# Reading a minibinder's interface with S-adenosylmethionine decarboxylase

The surface covered by this minibinder is a patch of helices and adjoining loops on a bacterial S-adenosylmethionine decarboxylase proenzyme, where charged, polar and hydrophobic side chains lie close together.

Target sequence: MAQIELQTIQRPQECSYLGRHILAEFYGCNSNILNNMELIEEMMVDAAVECGATVVEKSFHMFSPYGVSGVVIISESHLAIHTWPELGYAAVDLFTCGETCDPKVAYEYLKKQFNAISTSYSELKRGLMNAENGEVLIKPFEIKEQQ

Starting binder, 91 residues: GFVMQLETAYDIAEAIKKKLDPNDKNDASLIESIDDTKALIDKIIAKYRNGDGTAKEFEQLLEAAQRRVRIIKTPFKINQQDKAARALANQ

Modelled complex:
């Protein structure tokens, strides 16, 4: 199913956190794929689009003799990668905010593209906020009573 | 124009798929990506025919389709090279 159709489904709900951060591990990847900076950049951009993000900027670097490191800046935060082609390993950060962007979708897309033998991930909720009384504290310090 | 560029991307993806072996593990994964790409292109064409979108949105959708085809081409070349190397080593 194309991800384009999914963007019309849900309104944001009140939530107790600002963002979702997936830290993903990809093992047994093809070294020639992991050492191809242009391909890695295009895959990361496509992962951002798949998960509902808006790409703002990107920066990728190739190390000699092996390795690609890069970031895709999105309106919703960022995606990042670093590859070790000599080990067949890639480390990926998928950090997103808001209800319209689902970082798990980006993870599943990259899983297909890297065709890794083994993958794993952890998900962290970032910006945990107290939601008691239906109110969420957005700023780090309280406004003192001066009114 | 617009539909012709999408049809070209579709035809490239289909031509690549026809050269793949669904019993090869790496090719099977690439076939899945190709099928997803073809489905995306069909949806974009349907959306365009229904007048459902702006010119800017269609420009972005065309770029996404073309990017997917570029993403397919490199693994295809790698898979073909790996198969040729295995065949030569096993002669």
């Amino acid at each position: 199913m194309a991800q384009i159709e999914l963007q019309t489904i849900q309104r944001p709900q009140e939530c107790s956190y600002l963002g979702r951060h997936i830290l993903a591990e990809f093992y047994g990847c093809n070294s020639n794929i992991l050492n191809n900076m242009e391909l890695i950049e295009e895959m990361m951009v496509d992962a951002a689009v798949e998960c509902g993000a808006t790409v703002v900027e990107k920066s990728f670097h190739m190390f000699s003799p092996y390795g690609v490191s890069g970031v895709v800046i999105i309106s919703e935060s960022h995606l990042a990668i670093h590859t070790w082609p000599e080990l067949g390993y890639a480390a990926v950060d998928l950090f997103t905010c808001g209800e319209t962007c689902d970082p798990k979708v980006a993870y599943e897309y990259l899983k297909k593209q890297f065709n890794a033998i083994s993958t794993s991930y952890s998900e962290l909720k970032r910006g945990l906020m107290n939601a008691e009384n239906g109110e969420v504290l957005i700023k780090p310090f309280e406004i003192k009573e001066q009114q | 124009g617009f539909v012709m560029q999408l049809e070209t991307a579709y035809d490239i993806a289909e031509a690549i798929k026809k050269k793949l072996d669904p019993n090869d593990k790496n090719d099977a994964s690439l076939i899945e990506s190709i099928d997803d790409t073809k489905a995306l292109i069909d949806k974009i064409i349907a959306k365009y025919r229904n007048g459902d979108g702006t010119a800017k949105e269609f420009e972005q959708l065309l770029e996404a389709a073309q990017r997917r085809v570029r993403i397919i081409k490199t693994p295809f070349k790698i898979n073909q090279q790996d198969k040729a190397a295995r065949a030569l080593a096993n002669q």

Every structure and binding outcome here comes from computation, and none from experiment. Each mutant carries one change to the binder and is compared with the parent, the best design up to that point.

## 1. Asparagine in place of Arg67

The starting design has no reliable placement on the target, so Arg67, in binder helix 3, has no assignable partners. What does a shorter, neutral side chain do?

The change is predicted to impair binding. The mutant's placement is also uncertain, so contacts cannot explain the result, and the parent stays.

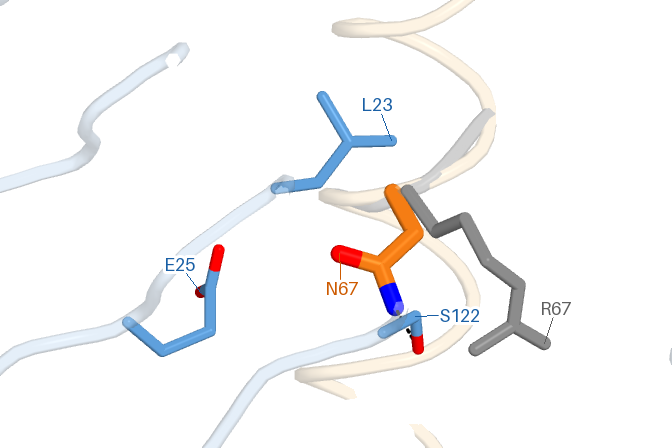
Asparagine in place of Arg67, with the old binder laid onto the new pose, shows the old side chain in gray, the new in orange and target Leu23, Glu25 and Ser122 in blue. Here and below, any dashes link polar atoms that lie close in one sampled model; the text goes by what most predictions agree on, which may be fewer bonds.

## 2. Isoleucine in place of Arg67

Arg67 still has no known partners. How does a branched hydrocarbon fare here?

It is predicted to be harmful and is dropped. Again no trustworthy pose emerges. Both substitutes lack arginine's charge and reach, which may be what they cost.

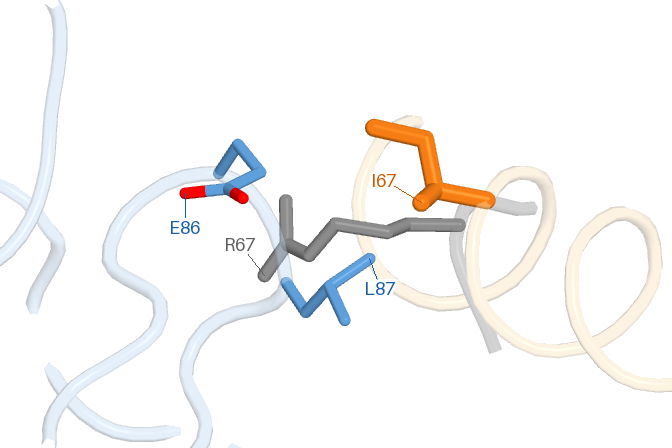
Isoleucine in place of Arg67 appears with target Glu86 and Leu87, the old binder laid onto the new pose.

## 3. Alanine in place of Ile44

Ile44 lies in binder helix 2, with no contacts that can be trusted. What follows from trimming it?

The change is predicted to improve binding, and this mutant becomes the parent. It has a definable interface, although Ala44 makes no consistent contact with the target. The effect is probably indirect, perhaps through alanine's preference for helices or altered packing within the binder.

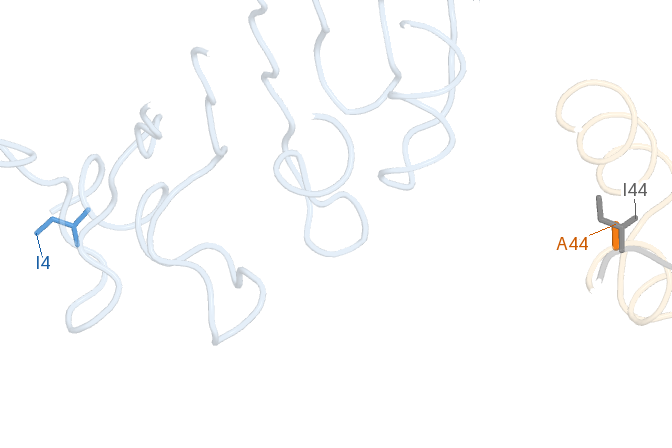
Alanine in place of Ile44 is shown with target Ile4.

## 4. Phenylalanine in place of Ser33

Binder Ser33, in helix 2, hydrogen-bonds to target Gln113. What happens when a ring replaces its hydroxyl?

In this parent, the change is predicted to be very harmful and is not kept. The binder loses its reliable placement. This interface may be unable to spare the hydrogen bond or accommodate the bulk.

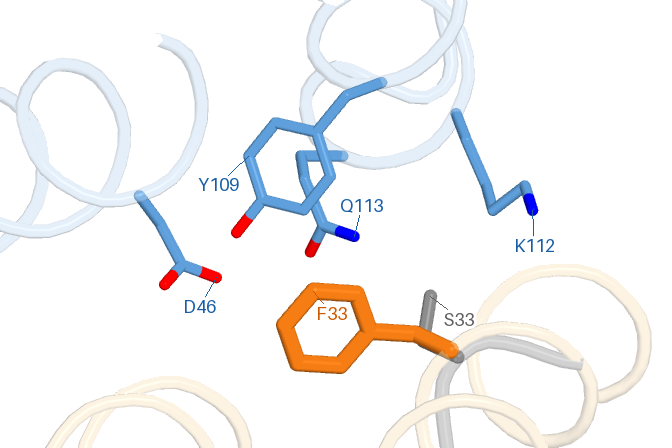
Phenylalanine in place of Ser33, laid onto the earlier pose, appears with target Asp46, Tyr109, Lys112 and Gln113.

## 5. Methionine in place of Arg68

Arg68, in binder helix 3, rests against target Asp46 and forms salt bridges with it and with target Glu50. How does a long, uncharged side chain compare?

Methionine is predicted to impair binding severely and is set aside. No dependable pose remains. It keeps much of arginine's length but cannot pair with carboxylates, so charge is probably what matters.

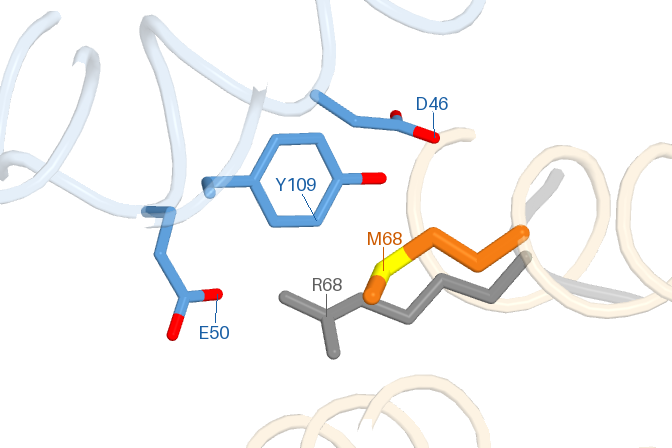
Methionine in place of Arg68 is shown with target Asp46, Glu50 and Tyr109.

## 6. Proline in place of Ile71

Ile71, in binder helix 3, nestles against target Leu39, Glu42, Met43 and Asp46. What does proline do here?

It is predicted to be very harmful, and Ile71 stays. The mutant's position on the target is uncertain. Proline offers less hydrophobic reach and lacks the backbone NH that a helix uses, so it may disturb both packing and fold.

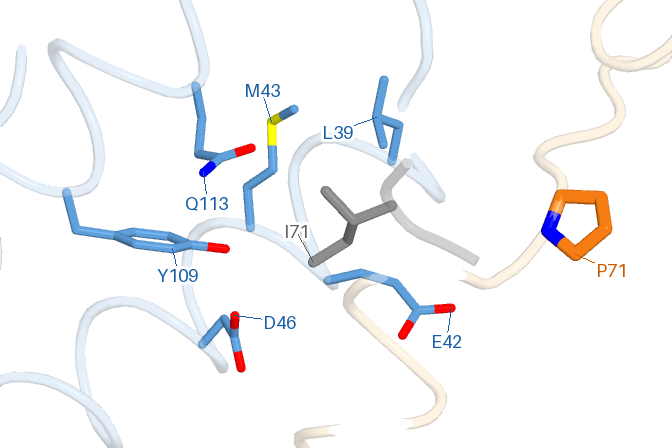
Proline in place of Ile71, laid onto the earlier pose, appears with target Leu39, Glu42, Met43, Asp46, Tyr109 and Gln113.

## 7. Tyrosine in place of Ile71

Ile71 still lies against the target helix running from Leu39 to Asp46. What is the effect of a larger, aromatic residue?

This change is predicted to impair binding greatly and is discarded. The mutant has no reliable pose. A rigid ring with a polar tip probably fits poorly in the space isoleucine fills.

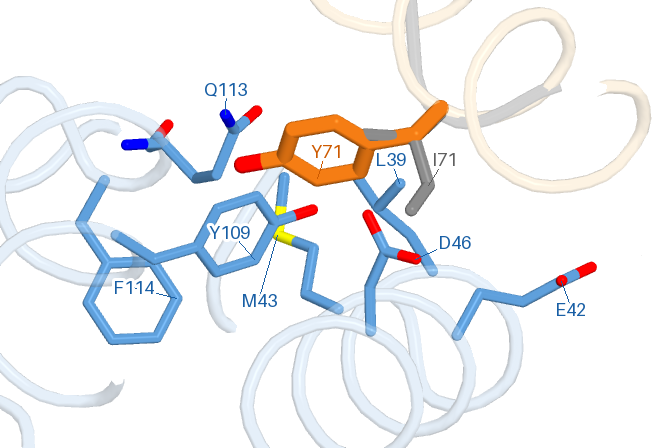
Tyrosine in place of Ile71, laid onto the earlier pose, appears with target Leu39, Glu42, Met43, Asp46, Tyr109, Gln113 and Phe114.

## 8. Asparagine in place of Arg70

Arg70, in binder helix 3, leans on target Glu42 and forms a salt bridge with it. How does a short amide serve?

Asparagine is predicted to be very harmful, so the parent stands. The docking becomes uncertain, plausibly because the new side chain has neither the charge nor the length to hold that glutamate.

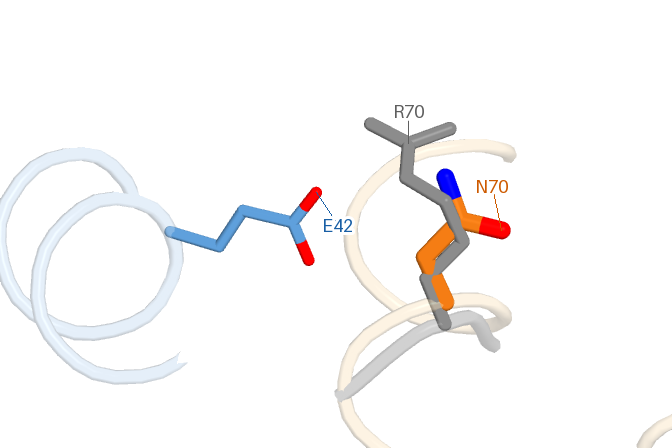
Asparagine in place of Arg70 is shown with target Glu42.

## 9. Arginine in place of Pro75

Pro75, in binder helix 3, only grazes target Ile33. What comes of a long, charged side chain here?

The change is predicted to improve binding greatly, and the mutant becomes the parent. Arg75 lies against target Met43 and Gln113 and hydrogen-bonds to the latter. Binder Ser29 and Asp82 gain hydrogen bonds to target Asn115 and Asn32, respectively, while binder Arg68 and Ile71 stop packing against target Asp46. Arginine's long stem and polar tip seem to suit this mixed surface, and removing proline may also steady the helix.

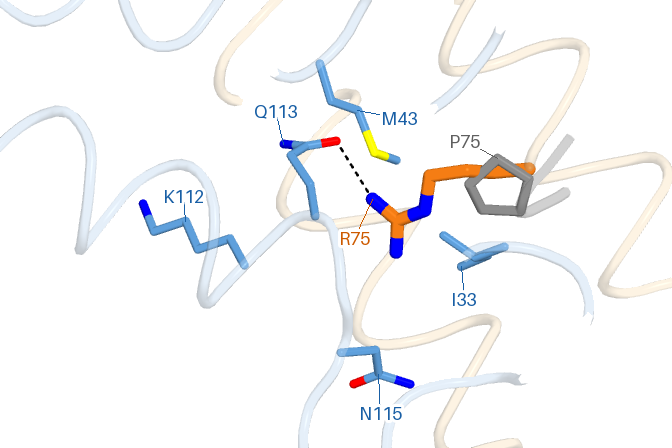
Arginine in place of Pro75 is shown with target Ile33, Met43, Lys112, Gln113 and Asn115.

## 10. Glutamate in place of Asp82

Asp82, in binder helix 3, hydrogen-bonds to target Asn30 and Asn32. Does an extra methylene matter?

It is predicted to be harmless but brings no clear gain, so Asp82 stays. Glu82 makes the same hydrogen bonds, though binder Arg75 no longer packs against target Gln113. The amides apparently accept a carboxylate at either length.

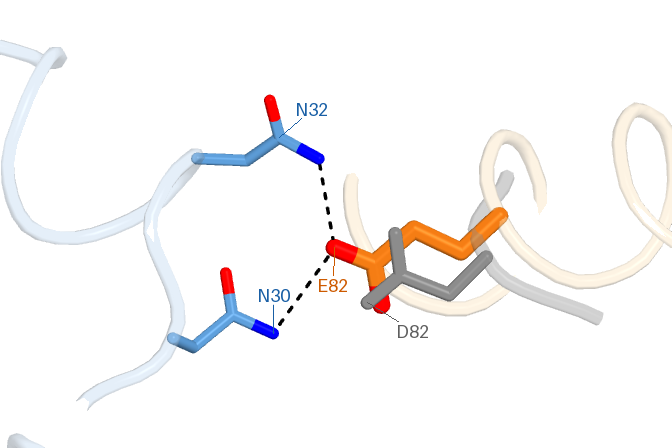
Glutamate in place of Asp82 is shown with target Asn30 and Asn32.

## 11. Alanine in place of Thr74

Thr74, in binder helix 3, sits against target Leu39. What does a smaller residue do?

Predicted binding is essentially unchanged, and the parent is retained. Ala74 still meets the leucine, suggesting that a methyl group is enough and the hydroxyl contributes little.

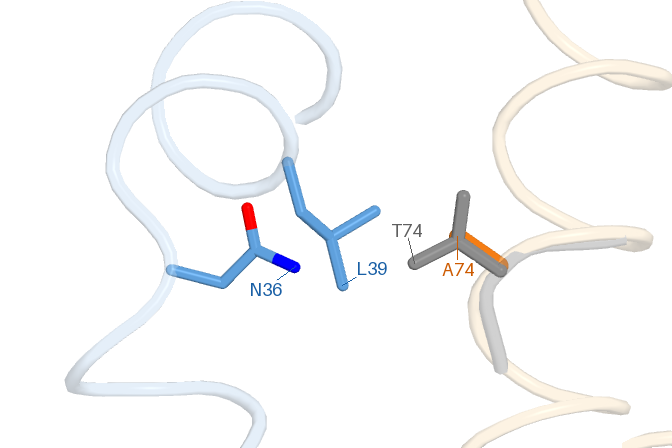
Alanine in place of Thr74 is shown with target Asn36 and Leu39.

## 12. Tyrosine in place of Arg75

Binder Arg75 touches target Met43 and Gln113, hydrogen-bonding to the glutamine. How does another large side chain with a polar tip compare?

Tyrosine is predicted to impair binding sharply and is not adopted. It packs against target Ile33 and Met43 but misses Gln113, and binder Ser29 loses its hydrogen bonds to target Asn115 and the Lys112 backbone. Arginine's benefit therefore seems to involve its flexible polar reach, beyond bulk or the removal of proline.

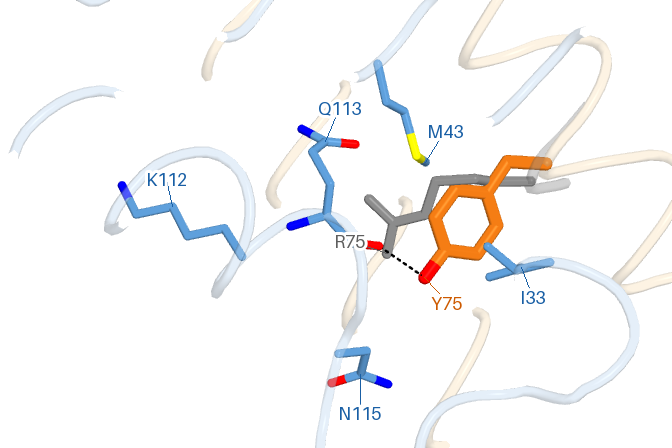
Tyrosine in place of Arg75 is shown with target Ile33, Met43, Lys112, Gln113 and Asn115.

## 13. Alanine in place of Ile71

In the current parent, binder Ile71 contacts target Leu39, Glu42 and Met43. What does a small, helix-friendly residue do here?

Alanine is predicted to be very harmful, and isoleucine remains. Ala71 merely brushes target Leu39 and Glu42. Binder Asn26 trades its hydrogen bond to target Asn115 for packing, and binder Asp82 loses its bond to target Asn32. Together with proline and tyrosine, this suggests that the site needs an aliphatic side chain of the right size.

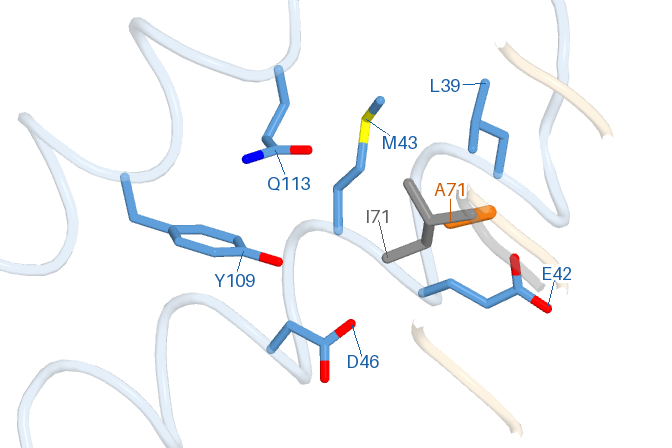
Alanine in place of Ile71 is shown with target Leu39, Glu42, Met43, Asp46, Tyr109 and Gln113.

## 14. Asparagine in place of Arg70, with Arg75 present

Binder Arg70 still forms its salt bridge with target Glu42. How does the change from mutant 8 fare in this parent?

It is predicted to impair binding, though less steeply than before, and is dropped. The binder stays docked, but Asn70 hardly reaches the glutamate. The salt bridge appears valuable in both parents, with Arg75 perhaps cushioning its loss.

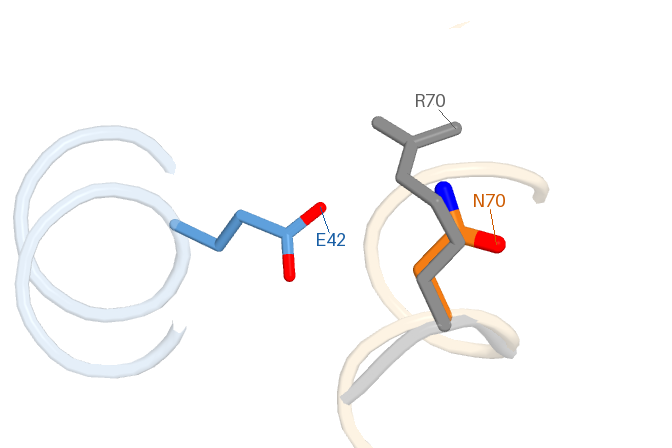
Asparagine in place of Arg70 is shown beside target Glu42.

## 15. Glutamine in place of Ile78

Ile78, in binder helix 3, lies against target Asn32 and Ile33. What does a polar side chain do there?

The change is predicted to be very harmful and is not carried forward. Gln78 touches the same residues and even adds a hydrogen bond to the backbone of target Asn32. That bond probably cannot repay the loss of hydrophobic contact and the cost of drawing an amide out of water.

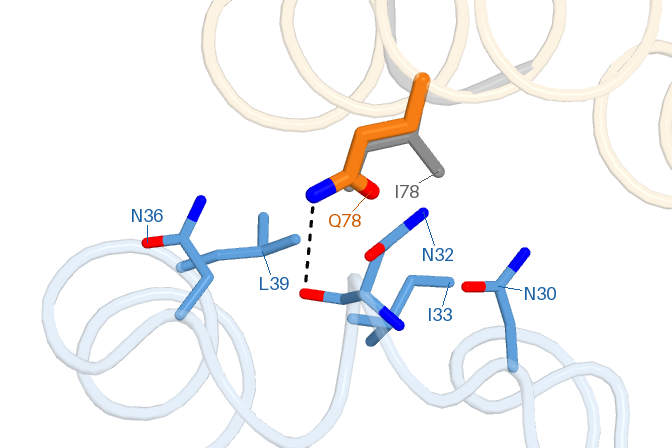
Glutamine in place of Ile78 is shown with target Asn30, Asn32, Ile33, Asn36 and Leu39.

## 16. Tyrosine in place of Thr74

Binder Thr74 rests on target Leu39. What follows from enlarging it?

Tyrosine is predicted to impair binding, so threonine stays. The ring contacts target Asn36 and Leu39, and its hydroxyl hydrogen-bonds to target Glu38, but binder Asp82 loses its bond to target Asn32. Since alanine is tolerated, the likely trouble is bulk that shifts the helix.

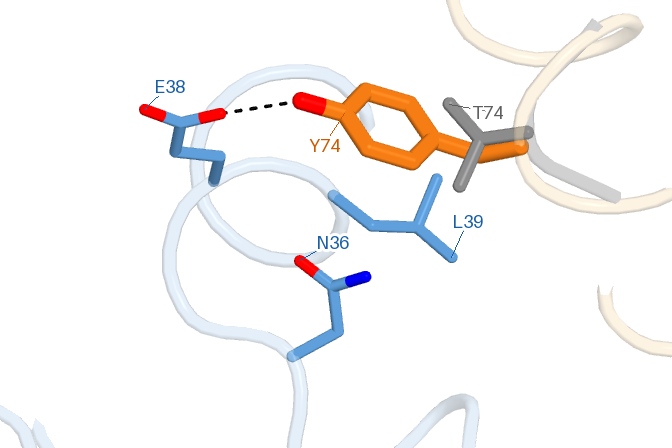
Tyrosine in place of Thr74 is shown with target Asn36, Glu38 and Leu39.

## 17. Phenylalanine in place of Ser33, with Arg75 present

Binder Ser33 still hydrogen-bonds to target Gln113. How does the change from mutant 4 fare in this parent?

This time it is predicted to be helpful, and the mutant becomes the parent. Phe33 packs against target Tyr109 and Gln113, while binder Asp36 loses a salt bridge with target Lys112. The parents differ only at position 75. Arg75 may secure the pose and satisfy Gln113, freeing position 33 to exchange a hydrogen bond for aromatic packing.

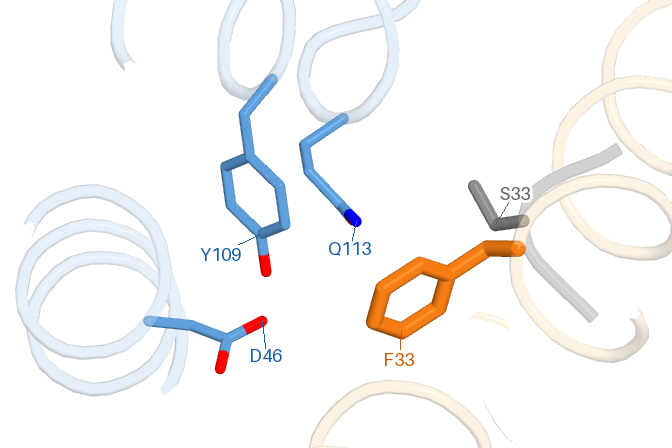
Phenylalanine in place of Ser33 is shown with target Asp46, Tyr109 and Gln113.

## 18. Lysine in place of Ala28

Ala28, in binder helix 2, makes no lasting contact with the target. What does a positive charge do here?

Lysine is predicted to be harmless, with no clear benefit, and is not kept. It finds no regular partner on the target, probably facing solvent. Binder Glu32 loses its packing and salt bridge with target Lys112, at little apparent cost.

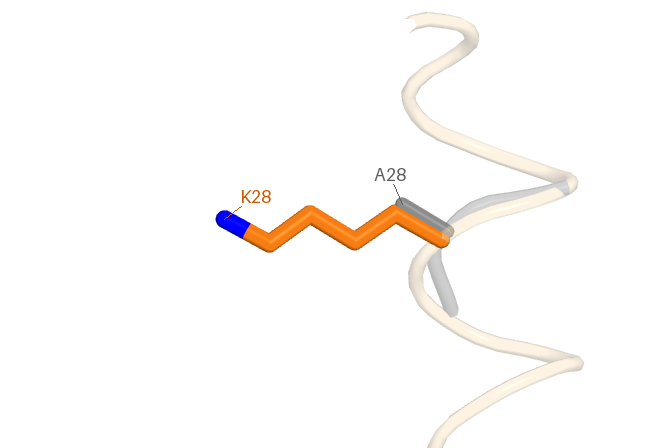
Lysine in place of Ala28 is shown with no target residue near enough to draw.

## What this target wants from a binder

The best design is mutant 17, which carries alanine in place of Ile44, arginine in place of Pro75 and phenylalanine in place of Ser33. It is predicted to bind far better than the starting design, with a confidently modelled interface.

Final binder: GFVMQLETAYDIAEAIKKKLDPNDKNDASLIEFIDDTKALIDKAIAKYRNGDGTAKEFEQLLEAAQRRVRIIKTRFKINQQDKAARALANQ

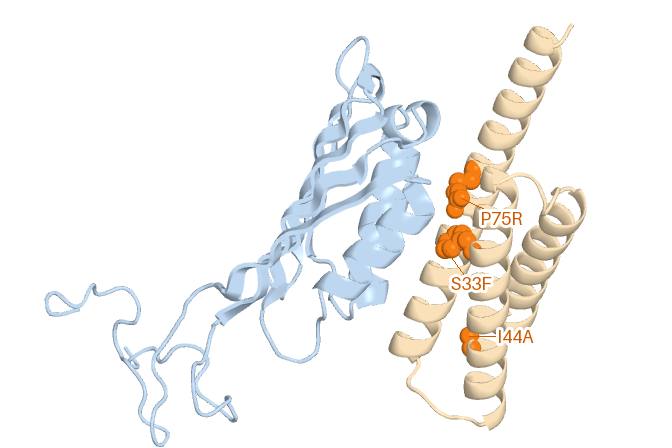
The whole final complex shows the target in pale blue, the binder in pale orange and the side chains that differ from the start as orange spheres.

The predictions favor a helix 3 that matches the target's acidic side chains with positive charge. Binder Arg67 pairs with target Asp46, Arg68 with target Asp46 and Glu50, and Arg70 with target Glu42. Alongside these, they favor isoleucine at binder positions 71 and 78, covering target Leu39, Met43 and Ile33, with a small residue at binder position 74. Binder Arg75 reaches from target Met43 to Gln113, and either acidic residue at binder position 82 serves target Asn30 and Asn32.

On helix 2, the predictions favor alanine at position 44 and, only with Arg75 present, phenylalanine at position 33 against target Tyr109. Binder Asn26 and Ser29 hydrogen-bond to target Asn115, though neither is tested directly.

They weigh against neutral replacements for the interface arginines, tyrosine at binder positions 71, 74 or 75, proline or alanine at 71, and glutamine at 78. An added hydrogen bond does not guarantee better predicted binding, and a change that fares badly in one parent can deserve another look in the next.